Engineer: The target is Sporulation initiation phosphotransferase F from Nitrososphaeria, possibly just one domain of it: MSSSSDKSIIIVDDEIELADLFKEFLKKEGFNAISFTDPIMALEYFRETSGKHSLIITDMRMPDINGIDLAKNIREINNEIKIFLMTAFDAKDLKDHENFKIARIDRIIQKPIRFPDLREMINDAWKK

The starting binder is an antibody Fv: VH: EVQLVESGGGLVQPGGSLRLSCAASGFTFSRRNMNWVRQAPGKGLEWVGQIMSKDEGGTTHYAESVKGRFTISRDDSKNSLYLQMNSLKTEDTAVYYCARGPSSIYIISYWGQGTTVTVSS VL: DIVMTQTPLSLSVTPGQPASISCKSSQSSLDDGDNAYLNWVLQKPGQSPQRLIYEYSIRASGVPDRFSGSGSGTDFTLKISRVEAEDVGVYYCMQSGETYTFGQGTKLEIK

How does it sit?

Analyst: Every structure and outcome here is computed, not measured. Numbering is sequential along each chain.

Heavy-chain R31, R32 and R100 form salt bridges with the target's acidic D14, D59, E15 and E17. In CDR-H3, heavy-chain I105 rests against target L18, L21 and F115, while light-chain I58 covers target L21, E24 and F25.

Engineer: Light-chain D31, in CDR-L1, has no lasting target contact. Would you expect D31G to help engagement?

Analyst: No, predicted engagement seems unaffected, so the starting design remains the reference. Glycine makes no lasting contact either.

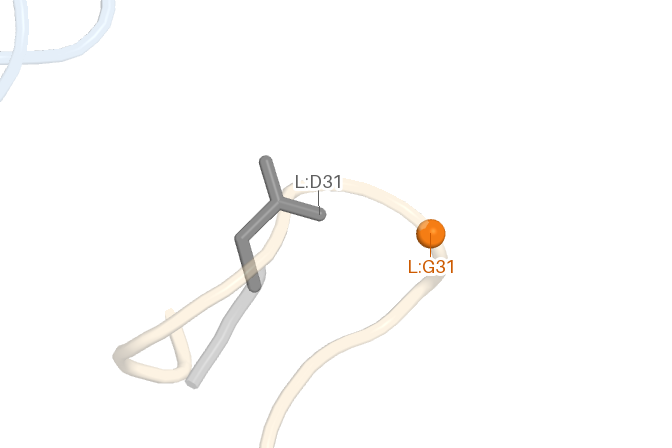
Light-chain D31G, old residue gray and new orange, with no target residue (blue in other close-ups) near enough to draw. In every panel, a dashed line is a polar contact in that particular model; the text goes by what most predictions agree on, which may be fewer bonds.

Engineer: Heavy-chain E56, in CDR-H2, grazes target A88 and K111, and heavy-chain P102, in CDR-H3, touches target L18. Do E56F and P102F make a better or worse binder?

Analyst: A better one, by prediction, and this variant becomes the reference. F56 settles against target A88 and K111, while F102 spans target E15, E17, L18 and L21. Light-chain R51 gains a salt bridge to target E17. The rings probably bury more surface, though neither can be credited alone.

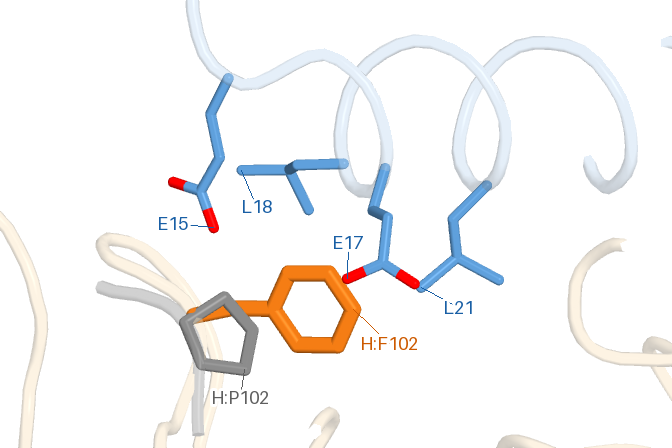
Heavy-chain P102F with target E15, E17, L18 and L21.

Engineer: Heavy-chain I105 now touches target L18 and I113. Would I105V hurt how the binder sticks?

Analyst: No, it's actually predicted to help, and is carried forward. Valine meets target L18 and F115, and light-chain I58 regains target E24. The smaller side chain may fit this hydrophobic patch more comfortably.

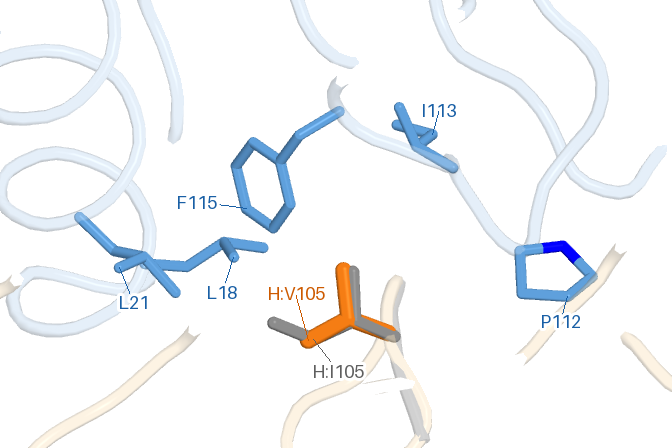
Heavy-chain I105V with target L18, I113 and F115.

Engineer: Heavy-chain F56 lies against target A88 and K111, and heavy-chain V105 against target L18 and F115. What are F56L and V105I likely to do to binding?

Analyst: They're expected to diminish it, so the reference stands. Leucine keeps both partners and isoleucine adds target I113, so shape may matter more than reach. Undoing the helpful valine probably contributes.

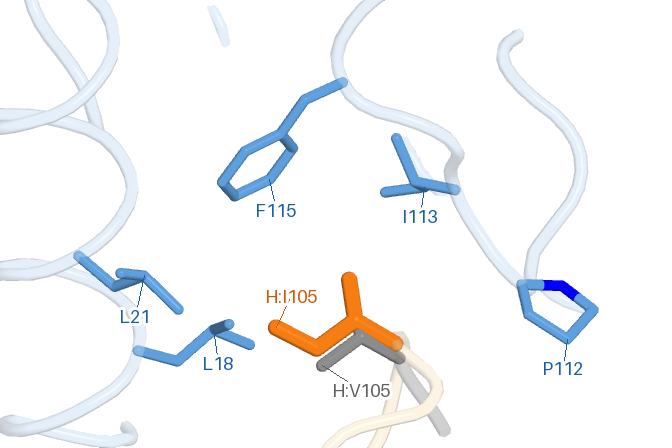
Heavy-chain V105I with target L18, I113 and F115.

Engineer: Light-chain I58, in CDR-L2, covers L21, E24 and F25 on a target helix. Would you expect I58Y to help?

Analyst: No, it's predicted to hinder engagement greatly, and is dropped. Tyrosine keeps target F25, reaches K28 and F115 and hydrogen-bonds to E29, but leaves L21 and E24. It seems too bulky for isoleucine's seat.

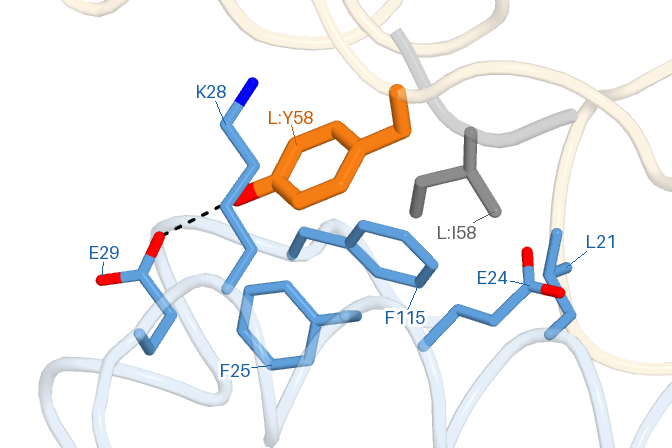
Light-chain I58Y with target L21, F25, K28 and E29.

Engineer: Heavy-chain R32, in CDR-H1, pairs with target E15, and heavy-chain F56 covers target A88 and K111. Could you assess R32K with F56R?

Analyst: A far worse binder in the predictions, so neither stays. Lysine preserves the salt bridge, while arginine loses target A88. A positive charge beside target K111 is plausibly unfavorable, though the replacements aren't separated.

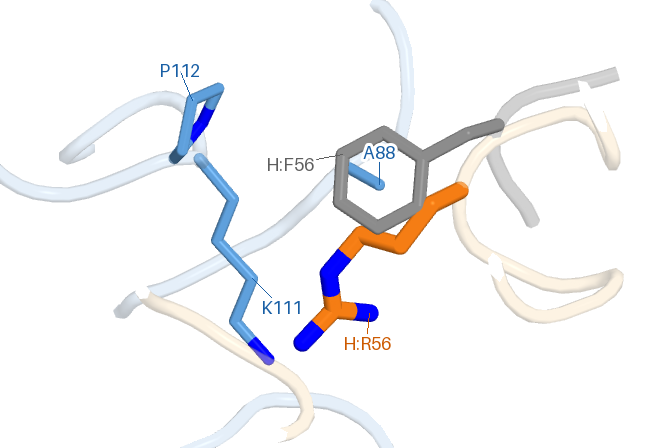
Heavy-chain F56R with target A88, K111 and P112.

Engineer: Heavy-chain I107 skims target L21. Light-chain Y37 hydrogen-bonds to target I113's backbone and leans on target F115. Would heavy-chain I107L with light-chain Y37M hurt?

Analyst: No real effect is predicted, and the reference is unchanged. Leucine stays peripheral. Methionine loses the hydrogen bond but lies along target R114 and F115. Light-chain N35 gains contacts with target R114 and P116, which may compensate.

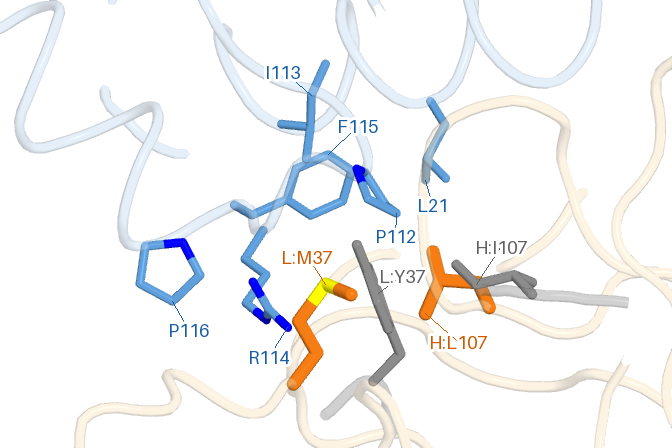
Light-chain Y37M and heavy-chain I107L with target L21, I113, R114 and F115.

Engineer: Back at heavy-chain F56, over target A88 and K111, what's F56V likely to do?

Analyst: Diminish predicted binding, so phenylalanine stays. Valine reaches the same residues, but presumably covers less of the alanine and the lysine's hydrocarbon stem than a ring does.

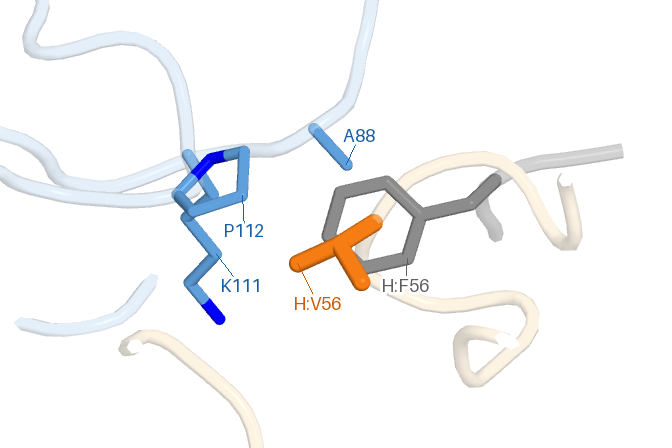
Heavy-chain F56V with target A88, K111 and P112.

Engineer: Take heavy-chain I107, near target L21, and light-chain Y37, on target I113 and F115. Would I107D with Y37H help engagement?

Analyst: No, a large loss is predicted, and the reference holds. Aspartate finds no stable partner, and histidine trades tyrosine's contacts for target R114. Those losses, or a charge near a hydrophobic patch, could be responsible.

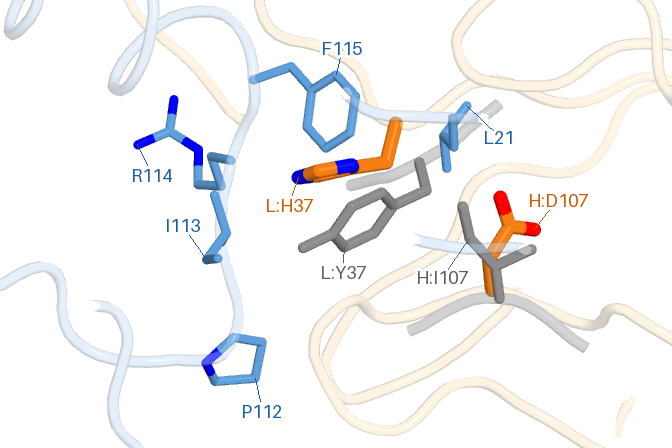
Light-chain Y37H and heavy-chain I107D with target L21, I113, R114 and F115.

Engineer: Heavy-chain M52 and S53, in CDR-H2, have no persistent target contacts. Do M52L and S53N make a better or worse binder?

Analyst: A better one as modelled, and it becomes the reference. Neither new residue engages the target, but heavy-chain R31 regains a salt bridge with target D59. That bridge also appears in poorer variants, so the contacts don't explain the gain.

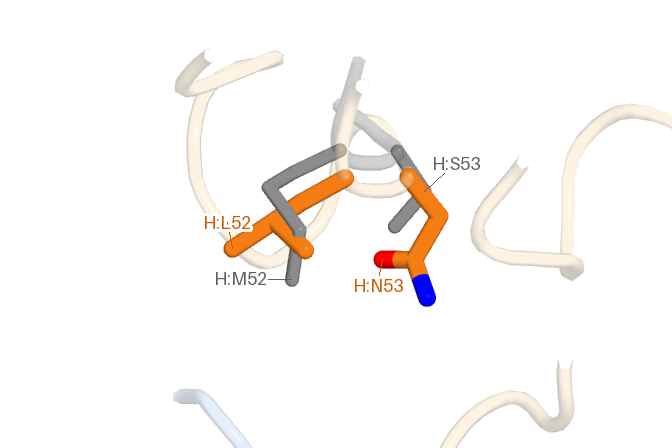
Heavy-chain M52L and S53N, with no target residue near enough to draw.

Engineer: Heavy-chain F102 covers target E15, E17 and L18, and heavy-chain Y106 rests on target P112. Would F102R with Y106M hurt?

Analyst: Yes, they're predicted to hurt badly, and are discarded. No reliable pose emerges, so there are no contacts to interpret. Removing two rings may deprive CDR-H3 of its fit.

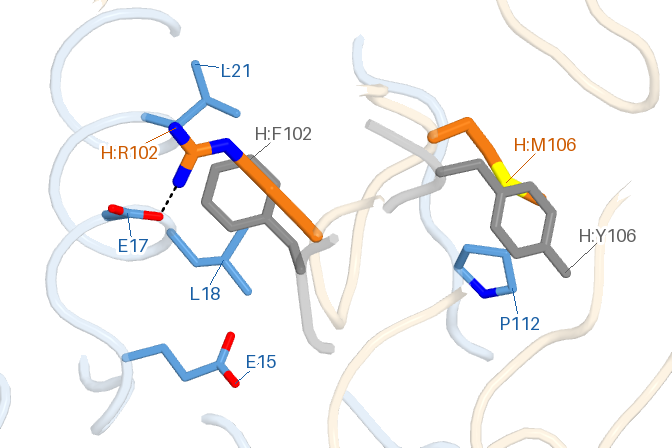
Heavy-chain F102R and Y106M with target E15, E17, L18 and P112.

Engineer: With heavy-chain Y106 on target P112, and light-chain Y37 on target I113 and F115, what are Y106P and Y37F likely to do?

Analyst: Sharply diminish predicted binding, so neither is kept. Proline hardly reaches target P112. Phenylalanine touches target I113 and R114 but lacks the hydrogen-bonding hydroxyl. The Y37M variant tolerates losing that bond, so I suspect the proline, without proof.

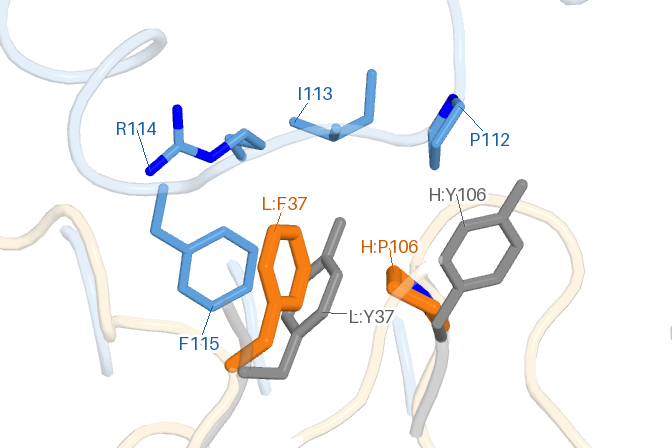
Light-chain Y37F and heavy-chain Y106P with target P112, I113, R114 and F115.

Engineer: Light-chain N35 brushes target R114, while heavy-chain F102 covers target E15, E17 and L18. Would you expect N35Y with F102V to help?

Analyst: No, computed engagement is about the same, and the reference remains. Valine loses target E15, while tyrosine settles against target R114 and P116. A gain may be offsetting a loss.

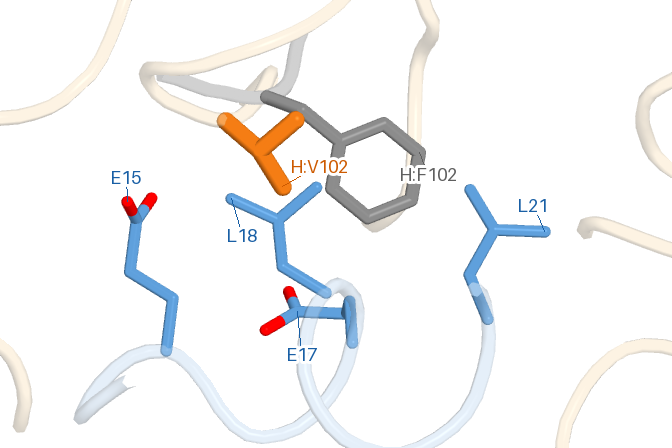
Heavy-chain F102V with target E15, E17, L18 and L21.

Engineer: At that same heavy-chain site over target E15, E17 and L18, does F102I alone give a better or worse binder?

Analyst: A much worse one, by prediction, so F102 stays. Isoleucine keeps target E17 and L18 but misses E15, suggesting the ring's breadth matters. It also hints that light-chain N35Y compensates in the valine variant.

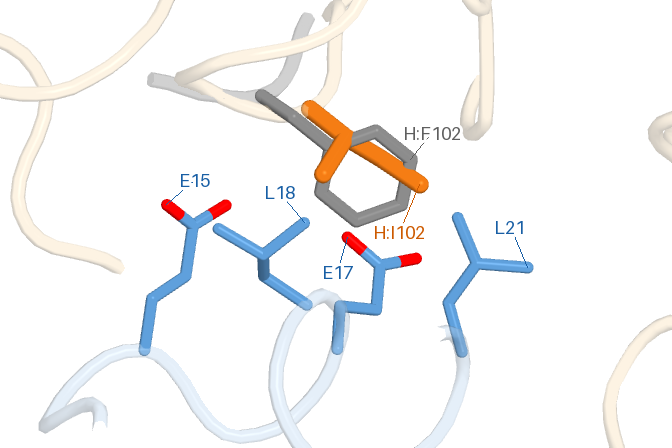
Heavy-chain F102I with target E15, E17, L18 and L21.

Engineer: Heavy-chain R32 forms a salt bridge with target E15, and light-chain I58 covers target L21, E24 and F25. Would R32H with I58T hurt?

Analyst: Yes, the predicted harm is large, and both are dropped. Histidine holds target E15 by a hydrogen bond instead of a salt bridge, and threonine retains only target L21. Weaker charge pairing and reduced hydrophobic cover could both contribute.

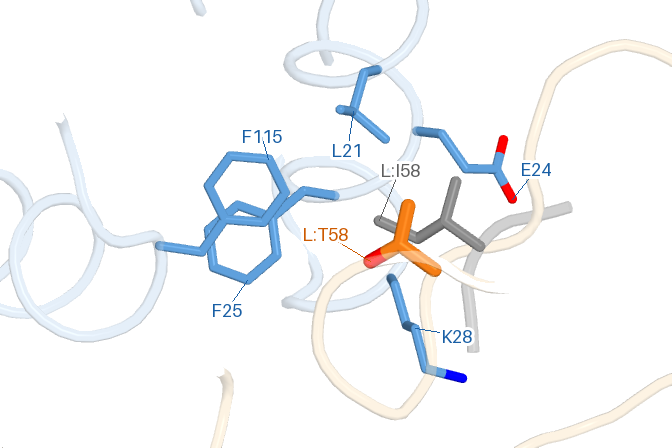
Light-chain I58T with target L21, E24 and F25.

Engineer: Heavy-chain F56 now covers target A88, K111 and P112, and heavy-chain Y106 also meets that proline. What are F56Q and Y106P likely to do?

Analyst: Greatly diminish predicted binding, leaving the reference in place. Both new residues only graze those partners, probably leaving this part of the target poorly covered.

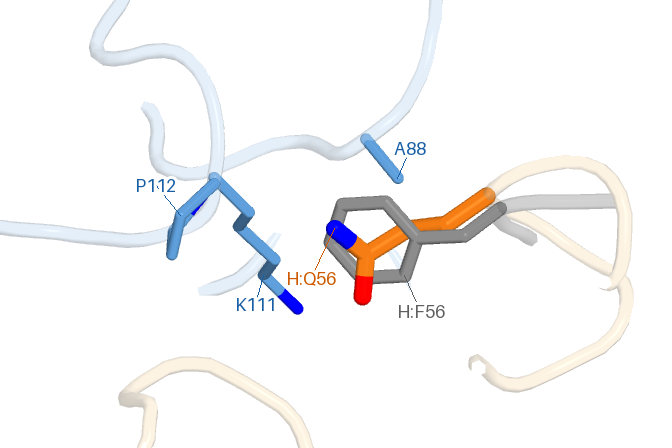
Heavy-chain F56Q with target A88, K111 and P112.

Engineer: Which design is best overall?

Analyst: The one carrying heavy-chain M52L, S53N, E56F, P102F and I105V. It is predicted to be far better than the start, with a confidently modelled interface: VH: EVQLVESGGGLVQPGGSLRLSCAASGFTFSRRNMNWVRQAPGKGLEWVGQILNKDFGGTTHYAESVKGRFTISRDDSKNSLYLQMNSLKTEDTAVYYCARGFSSVYIISYWGQGTTVTVSS VL: DIVMTQTPLSLSVTPGQPASISCKSSQSSLDDGDNAYLNWVLQKPGQSPQRLIYEYSIRASGVPDRFSGSGSGTDFTLKISRVEAEDVGVYYCMQSGETYTFGQGTKLEIK

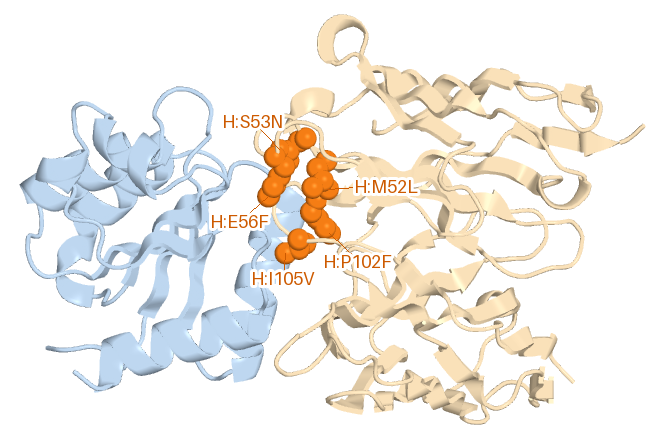
The final complex, target pale blue and binder pale orange, with side chains that differ from the start as orange spheres.

Engineer: What does this target want from a binder?

Analyst: The predictions favor aromatic rings at heavy-chain 56, over target A88, K111 and P112, and at heavy-chain 102, over target E15, E17 and L18. They favor compact hydrophobic residues elsewhere: valine at heavy-chain 105 and isoleucine at light-chain 58. Heavy-chain L52 and N53 help as a pair, for unclear reasons.

The favored design also meets the target's acidic patch with heavy-chain R31, R32 and R100 and light-chain R51. It keeps heavy-chain Y106 on target P112, and hydrogen bonds from heavy-chain S104 and light-chain Y37 to target I113's backbone.

Single replacements argue against valine at heavy-chain 56, isoleucine at heavy-chain 102 and tyrosine at light-chain 58. Paired ones argue, less certainly, against polar or charged residues at heavy-chain 56, 102 and 107, and against losing the ring at heavy-chain 106.